# Fitting a minibinder to a DUF4375 protein

A phenylalanine projected from one helix of the target, a DUF4375 domain-containing protein from Lachnospiraceae. Around it lay methionines, leucines and an isoleucine, bordered by polar and charged side chains. A helical minibinder of 69 residues was modelled against this surface.

Target sequence: MEFEQDYIMRMIKSIVSFFIKLITGKSDTVYELPSDGIYTPCDDIFARILSLANGGKINEAENLLYANVEPDSKDYLLMGLTFYSHINEYTDNFLSDHNYSRQEIQDGIIAFTKEFTIDEMNCLSLYQTLEEML

Starting binder sequence: SLEEEFAEALERDDYRRILALFEEVVRGFPPEERREAWKDFLRRLVFDEDDPEAIRRFFRESLERAARQ

Folding the sequences together gives this model.
Amino acid sequence: MEFEQDYIMRMIKSIVSFFIKLITGKSDTVYELPSDGIYTPCDDIFARILSLANGGKINEAENLLYANVEPDSKDYLLMGLTFYSHINEYTDNFLSDHNYSRQEIQDGIIAFTKEFTIDEMNCLSLYQTLEEML
Amino acid sequence: SLEEEFAEALERDDYRRILALFEEVVRGFPPEERREAWKDFLRRLVFDEDDPEAIRRFFRESLERAARQ
Repeated sequence: MEFEQDYIMRMIKSIVSFFIKLITGKSDTVYELPSDGIYTPCDDIFARILSLANGGKINEAENLLYANVEPDSKDYLLMGLTFYSHINEYTDNFLSDHNYSRQEIQDGIIAFTKEFTIDEMNCLSLYQTLEEML
Repeated sequence: SLEEEFAEALERDDYRRILALFEEVVRGFPPEERREAWKDFLRRLVFDEDDPEAIRRFFRESLERAARQ
């Protein structure tokens, strides 16, 4: 419950918002499961990782996210950014009680976004700069 | 003008255009200064999004700096 954890949480929010704006052009876009219940494979993964993380299996959720990366899929990238945004809303106690940390969210986002070969993300200066800032 | 284009892009959250516009500016910098200029710009864009006037001011100052090179 320190100012440092609030600062890291806000940094993560800013990083996620930046990437979402970069890939979609809209600040309020999040990945959502279809209301009609007709799931794509990406929807199935999102539902599974949310269920795992909410149940405290945060590392398992993250491993599943990474294991199924589609490097040229903007939808998968948006889904994963939304997942990190979701777990960033967990309390520090919930994260630590389940062998995770707020710092691992930050590290995970950078490593996750590097898995993608999307034109909007193909800026060497961008990744070098973000790594240096963090 | 580039400054007007930047302001429009920032209002629309058109981050692809924002990055392209700054790339045009930084090409006016000596090559050895471009990495630090990108670092300063991205830090403001990512972490100061609630202060668009500060971001616009940074862009304008960068334009002026490029013109003096």

That phenylalanine, target F18, met binder Y15 from helix 2 and binder V46 from helix 3. Other residues along helix 3 reached the target's C-terminal stretch, from S125 to M133. Each mutant was made from the current lead, the best design at that point, and compared with it. All structures and outcomes were computed, and none was measured in a laboratory.

## 1. V46→A

With V46→A, predicted affinity fell sharply, and the starting design remained the current lead. The valine in helix 3 had rested against target S14, I15 and F18, whereas the mutant could not be placed reliably on the target. Alanine lacks valine's two branching methyl groups and probably left this patch underfilled.

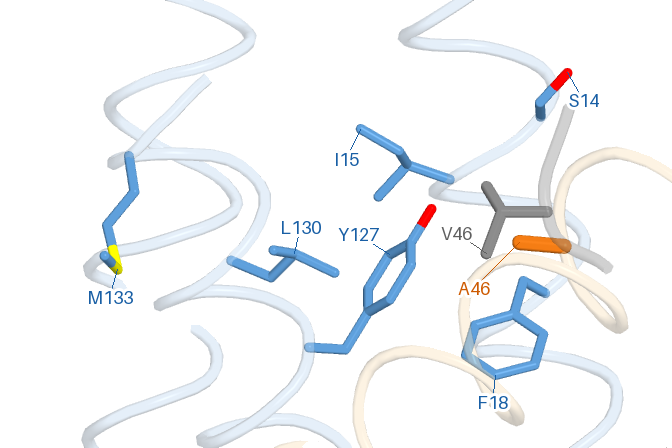
Binder V46→A near target S14, I15 and F18, with the old side chain gray, the new one orange and target residues blue. Only one of the repeated predictions is pictured each time, with dashes for its possible hydrogen bonds; the text counts only contacts that most of the models share.

## 2. Y15→Q + R35→S + K39→Y

The combination Y15→Q + R35→S + K39→Y was predicted to be very damaging and was dropped. Binder Y15 had contacted target F18, K21 and L22, R35 had formed a salt bridge with target E132, and K39 had lain against target T129. No dependable complex emerged, and with both helices altered, the loss could not be assigned to one mutation.

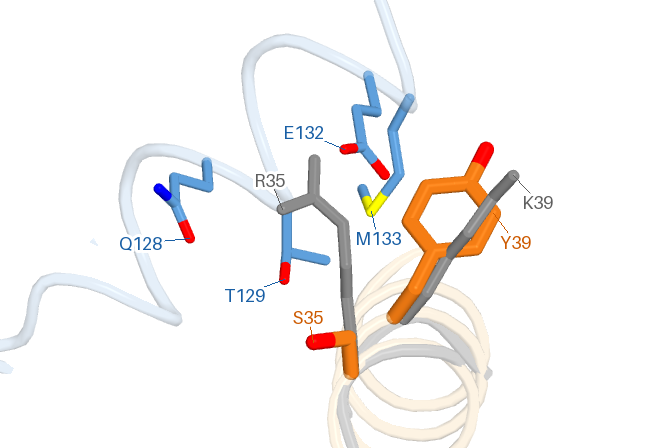
Binder K39→Y + R35→S, overlaid on the earlier design's pose, with target Q128, T129, E132 and M133.

## 3. Y15→R

Predicted binding was much weaker with Y15→R, which was not kept. The tyrosine in helix 2 had covered target F18, K21 and L22 and hydrogen-bonded to K21. The mutant's position was uncertain, but losing an aromatic ring and bringing a positive charge near a lysine were both plausible costs.

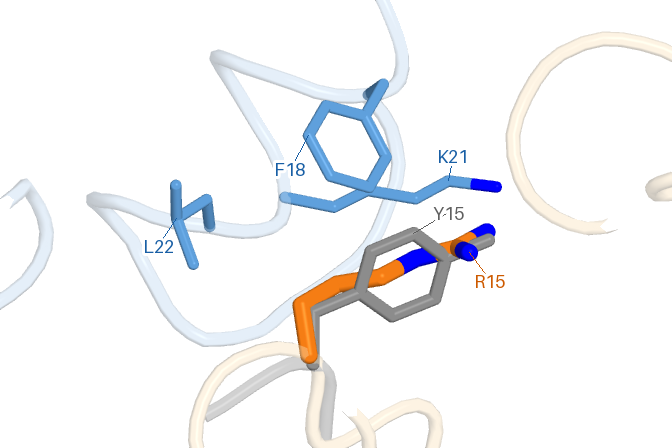
Binder Y15→R beside target F18, K21 and L22.

## 4. L45→M + D51→E + R65→K

The predicted effect of L45→M + D51→E + R65→K was negative, so the current lead stood. In helix 3, M45 settled against target F18, which leucine had only grazed, but binder F47 lost its contact with target I15. Positions 51 and 65 had no consistent partner on the target before or after. Closer packing at one spot may have disturbed its neighbour, although no single mutation was isolated.

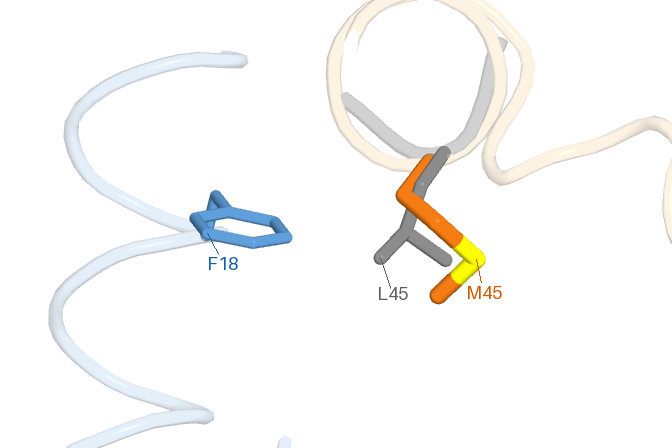
Binder L45→M next to target F18.

## 5. K39→V

With K39→V, predicted affinity rose, and this mutant became the current lead. The lysine in helix 3 had touched target T129. Valine kept that contact and added target E132, while binder L42 gained contact with target F18. The lysine had made no salt bridge to the target, so a compact nonpolar side chain may have offered better packing at little electrostatic cost.

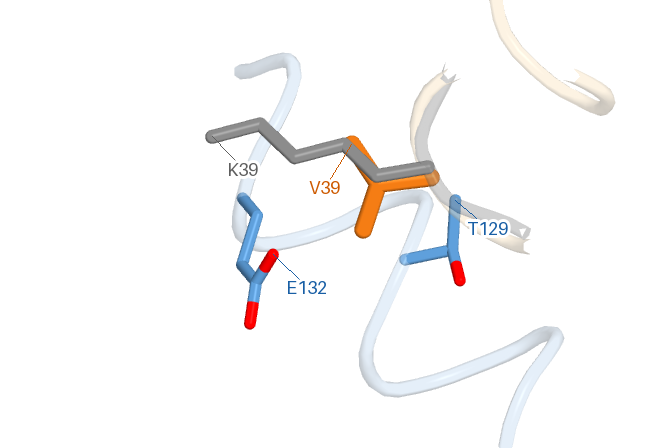
Binder K39→V with target T129 and E132.

## 6. I18→N + R43→H + E49→P

The mutant I18→N + R43→H + E49→P had far weaker predicted binding and was set aside. Binder R43 had leaned on target M133, and the loop residue E49 had made a hydrogen bond to target S17 and a salt bridge to K21. Binder I18 had no regular target contact, though a polar replacement could have unsettled the binder's own fold. Without a reliable model of the complex, these possible causes stayed unresolved.

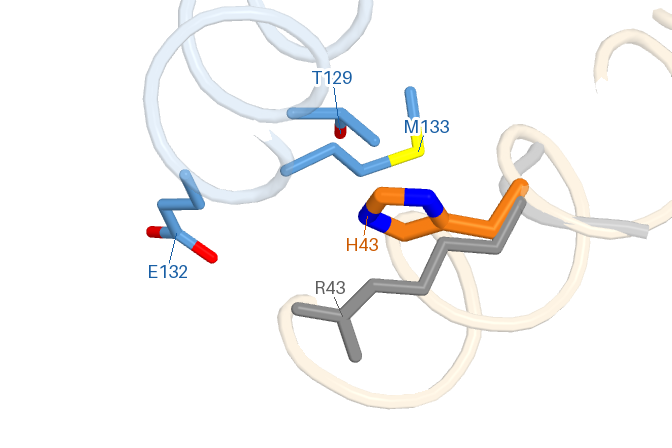
Binder R43→H, superimposed on the earlier design's pose, with target T129, E132 and M133.

## 7. L42→F

L42→F had a strongly negative predicted effect and was not adopted. The leucine, midway along helix 3, had contacted target F18, L126 and T129. Phenylalanine kept F18 and L126 but lost T129. Elsewhere, binder Y15 parted from target L22, W38 from target S125, and V46 from target I15. These scattered losses suggested that, among its present neighbours, the larger ring shifted the interface.

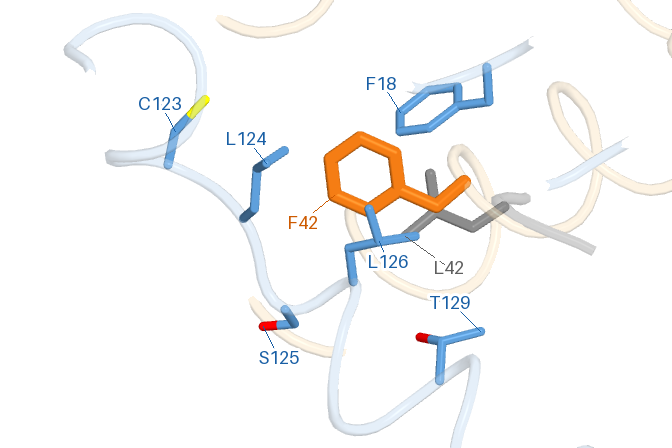
Binder L42→F among target F18, S125, L126 and T129.

## 8. R43→T

Predicted affinity fell steeply with R43→T, leaving the current lead in place. The arginine in helix 3 had lain against target M133. Threonine instead hydrogen-bonded to target S14, with the binder in a different orientation. Arginine's long aliphatic stem can serve as a packing surface, which the short threonine probably could not replace.

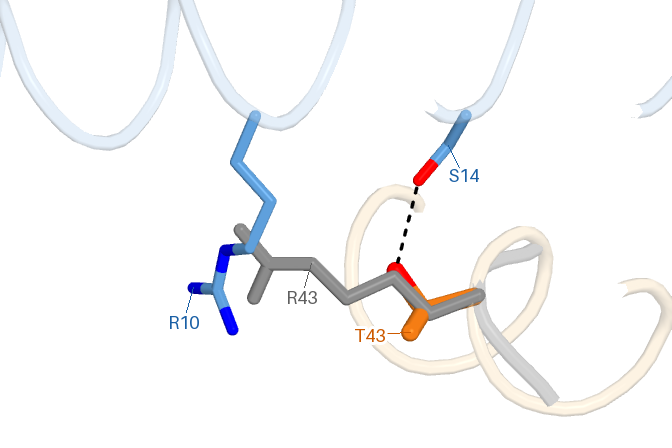
Binder R43→T with target R10 and S14, the old binder overlaid on the new pose.

## 9. R12→Y + W38→Y + V46→F

Together, R12→Y + W38→Y + V46→F were predicted to be highly damaging, and none was retained. Binder R12 in helix 1 had only brushed target G25, W38 had met target S125, and V46 had fitted against target S14, I15 and F18. The mutant found no convincing placement. A ring at position 46 may have been too bulky, but the accompanying mutations could also have contributed.

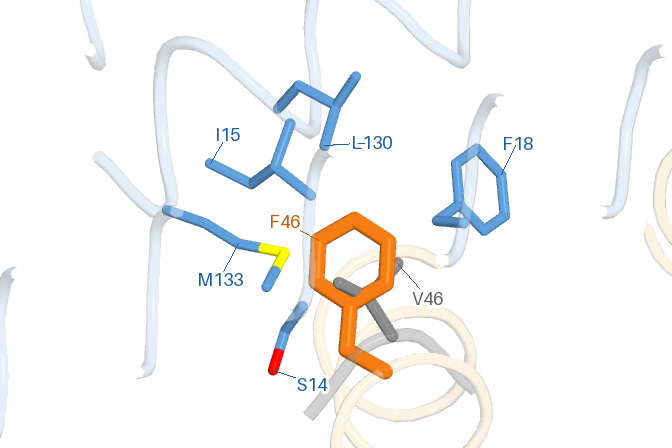
Binder V46→F facing target S14, I15, F18, L130 and M133.

## 10. R27→A + L42→I + D51→E

For R27→A + L42→I + D51→E, predicted binding was much weaker, and the current lead was unchanged. Binder I42 kept target L126 and T129 but exchanged F18 for M133, and binder F47 lost target I15. Positions 27 and 51 made no lasting target contact in either form. Isoleucine branches closer to the backbone than leucine and may have redirected the packing, though it was not tested alone.

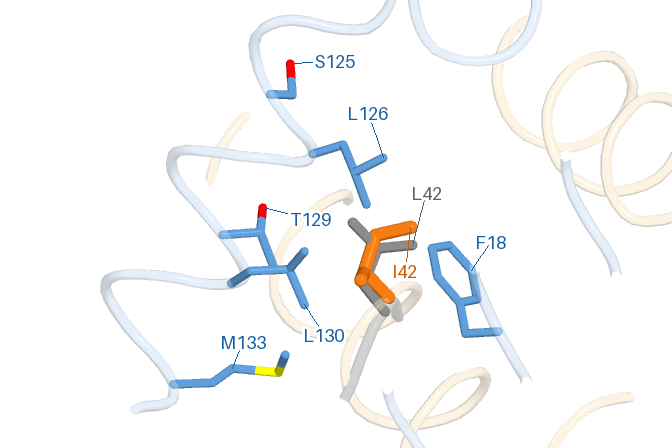
Binder L42→I with target F18, L126, T129 and M133.

## 11. Y15→F

Y15→F caused a large fall in predicted affinity and was discarded. Tyrosine had contacted target F18, K21 and L22, and removing just its hydroxyl left no trustworthy complex. Its hydrogen bond to K21 had appeared in the starting design but not in the current lead, so the contacts did not fully explain the result. An aromatic ring alone seemed insufficient.

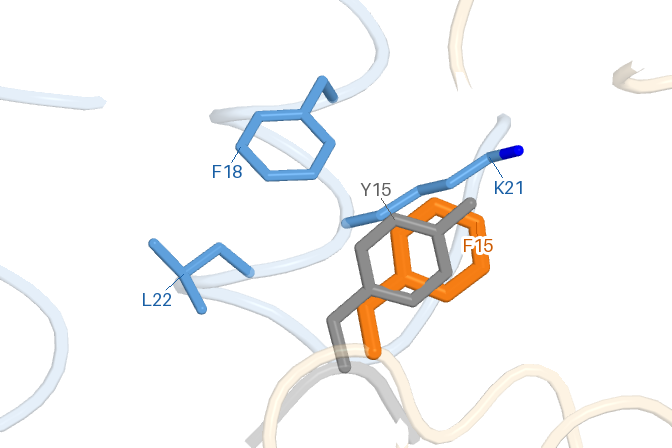
Binder Y15→F against target F18, K21 and L22.

## 12. R35→N

The predicted effect of R35→N was negative, and arginine stayed. Its salt bridge from helix 3 to target E132 gave way to a hydrogen bond with the same residue. A short, neutral amide probably made a poorer partner for the glutamate than a long, positively charged side chain.

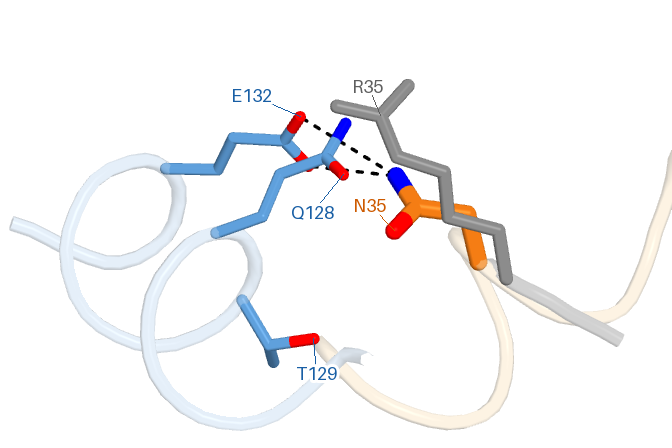
Binder R35→N near target Q128, T129 and E132.

## 13. Y15→E + R16→V + V46→S

With Y15→E + R16→V + V46→S, predicted affinity fell greatly, and the mutant was rejected. Binder Y15 and V46 had both touched target F18, while R16 in helix 2 had formed a salt bridge with target E120. No clear binding arrangement remained. Putting polar groups at two packing positions while removing a charge pair offered several likely causes, which this mutant could not separate.

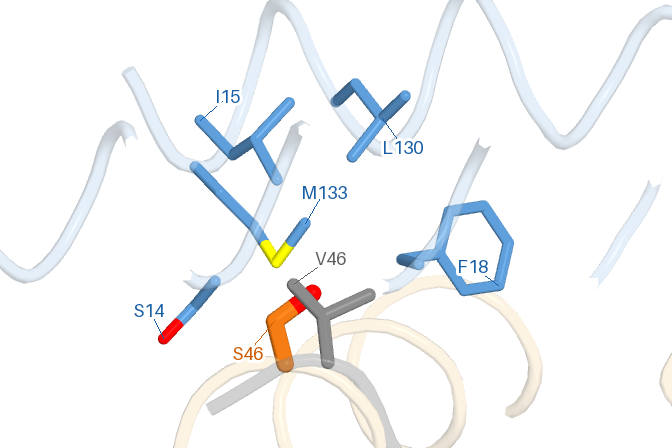
Binder V46→S, placed on the earlier design's pose, with target S14, I15 and F18.

## 14. E49→Y

Predicted binding was weaker with E49→Y, so the glutamate was kept. From its loop, E49 had hydrogen-bonded to target S17 and paired with the charge of K21. Tyrosine merely skimmed target S14 and K21, and binder L42 lost contact with target F18. This polar edge appeared better served by a negative charge than by added bulk.

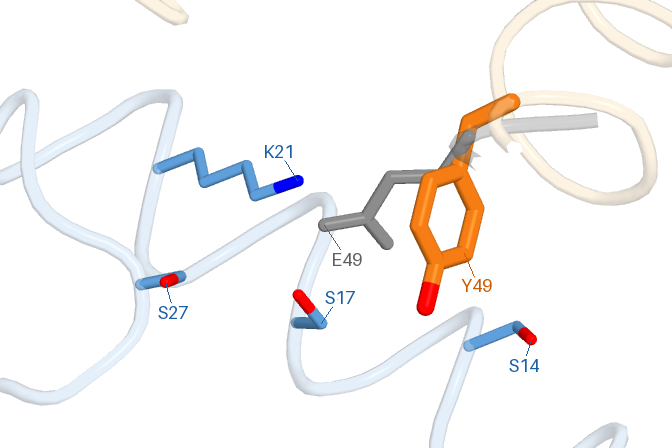
Binder E49→Y beside target S14, S17, K21 and S27.

## 15. V46→E

V46→E was predicted to be severely damaging and went no further. Valine had sat against target S14, I15 and F18, but the glutamate mutant had no well-defined position on the target. Burying a carboxylate on this largely nonpolar patch would probably strip away its water without supplying a compensating charge.

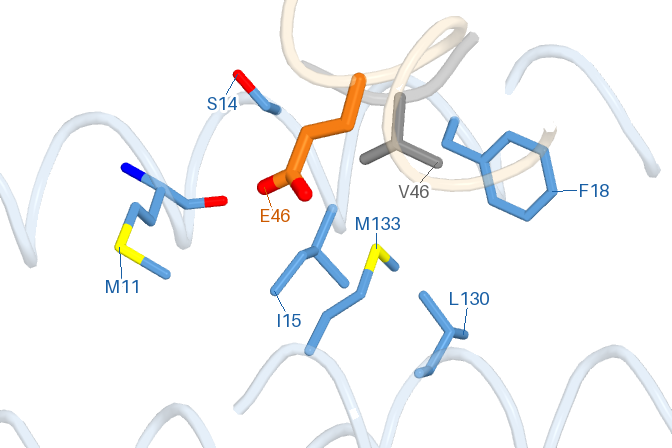
Binder V46→E, overlaid on the earlier design's pose, with target S14, I15, F18 and M133.

## 16. W38→R

W38→R was predicted to be advantageous and joined K39→V in the current lead. The tryptophan in helix 3 had rested on target S125, while arginine only brushed S125 and T129. Elsewhere, binder Y15 regained its hydrogen bond to target K21, R16 reached target D119, and V39 reached target M133. In exchange, R16 lost its salt bridge to target E120, and L42 lost target L126. Since arginine itself made so little contact, the benefit may have come from letting the binder settle differently once the rigid indole was gone.

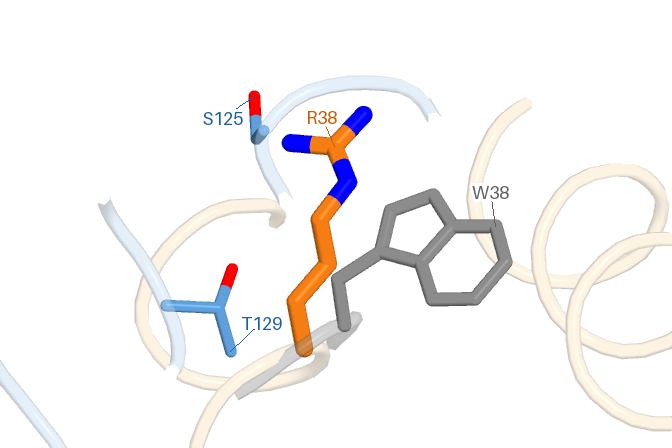
Binder W38→R with target S125 and T129.

## 17. L42→F + R44→L + V46→I

Predicted binding was stronger with L42→F + R44→L + V46→I, and all three helix 3 mutations entered the current lead. Binder F42 kept target T129 and L130, gained L126, and gave up F18 and M133. I46 touched target S14, I15, F18 and M133, as valine had by then, and position 44 had no persistent target contact either way.

Isoleucine may have filled the same patch more completely, but no mutation could be credited alone. L42→F had been predicted to be very damaging in mutant 7, so its acceptance here suggested a dependence on the residues around it.

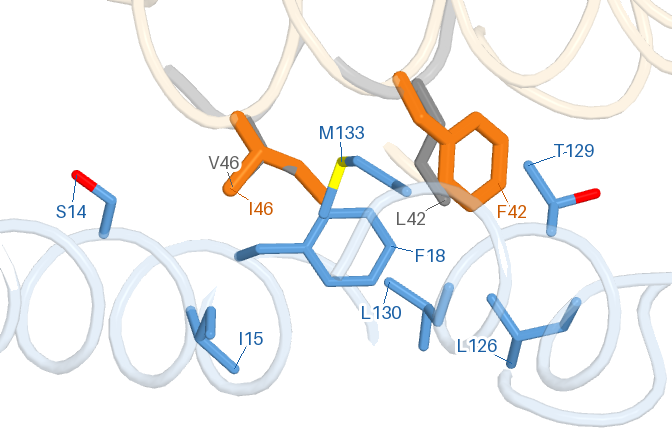
Binder V46→I + L42→F with target S14, I15, F18, L126, T129, L130 and M133.

## 18. R38→W

The reversion R38→W had a large negative predicted effect, and arginine was retained. Both side chains contacted target S125. With tryptophan, binder R35 traded its salt bridge to target E132 for a hydrogen bond to Q128, L19 lost target F18, and V39 lost target M133. Binder R16 recovered its salt bridge to target E120 and F42 met target F18, apparently without compensating. As in mutant 7, large rings at both 38 and 42 seemed hard to accommodate.

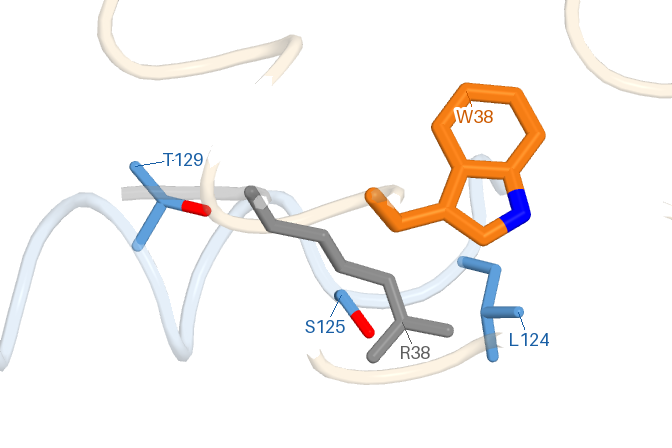
Binder R38→W near target L124, S125 and T129.

## 19. F42→H + L45→S + F47→S

Predicted affinity fell sharply for F42→H + L45→S + F47→S, and the current lead held. Binder F42 had covered target L126, T129 and L130, L45 had lightly touched target F18, and F47 had spanned target M11, S14, I15, M133 and L134. The mutant gave no credible complex, probably because the three polar replacements together removed much of the hydrophobic face of helix 3.

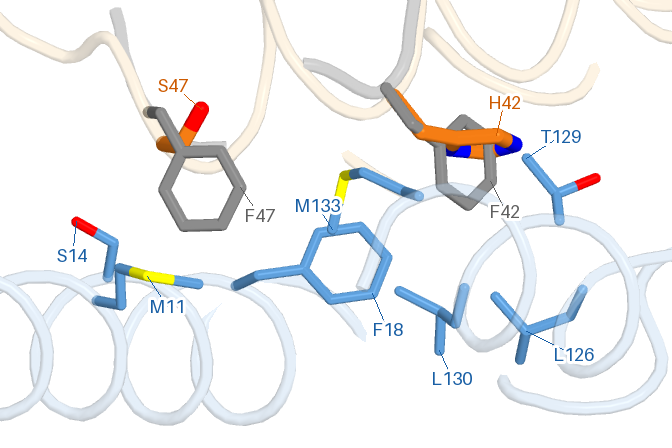
Binder F42→H + F47→S, superimposed on the earlier design's pose, with target M11, S14, L126, T129, L130 and M133.

## The resulting design

Mutant 17 was the best overall. It carried W38→R + K39→V + L42→F + R44→L + V46→I, its interface was modelled with confidence, and its predicted binding was far stronger than that of the starting design.

Final binder sequence: SLEEEFAEALERDDYRRILALFEEVVRGFPPEERREARVDFFRLLIFDEDDPEAIRRFFRESLERAARQ

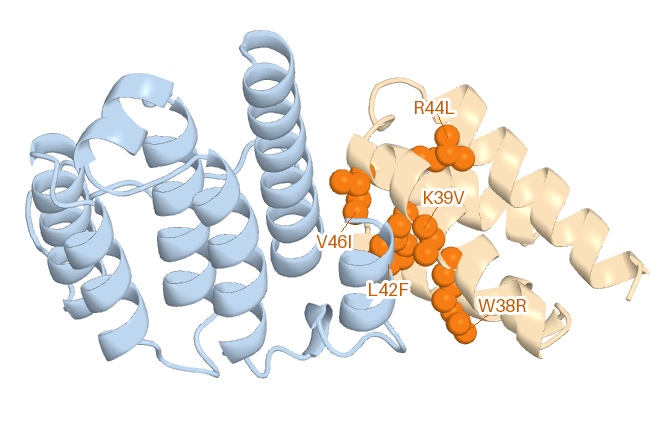
The whole final complex, with the target pale blue, the binder pale orange and side chains that differ from the start as orange spheres.

## What this target wants from a binder

The predictions favored a closely fitted hydrophobic face on helix 3, with binder F42, I46 and F47 covering the surface between target I15, F18, L126 and M133. Position 46 suited valine or isoleucine, and position 39 suited valine over lysine. Phenylalanine at 42 featured in a lead only alongside R38, L44 and I46. On helix 2, position 15 favored tyrosine against target F18, K21 and L22, even over phenylalanine.

Around this core, the predictions favored complementary charges, with binder R35 facing target E132 and binder E49 facing target K21. They also preferred arginine to threonine at 43, beside target M133, and arginine to tryptophan at 38, beside target S125. The changes they argued against were shrinking or charging position 46, replacing Y15, removing those two salt bridges, making the hydrophobic face polar, and pairing large rings at 38 and 42.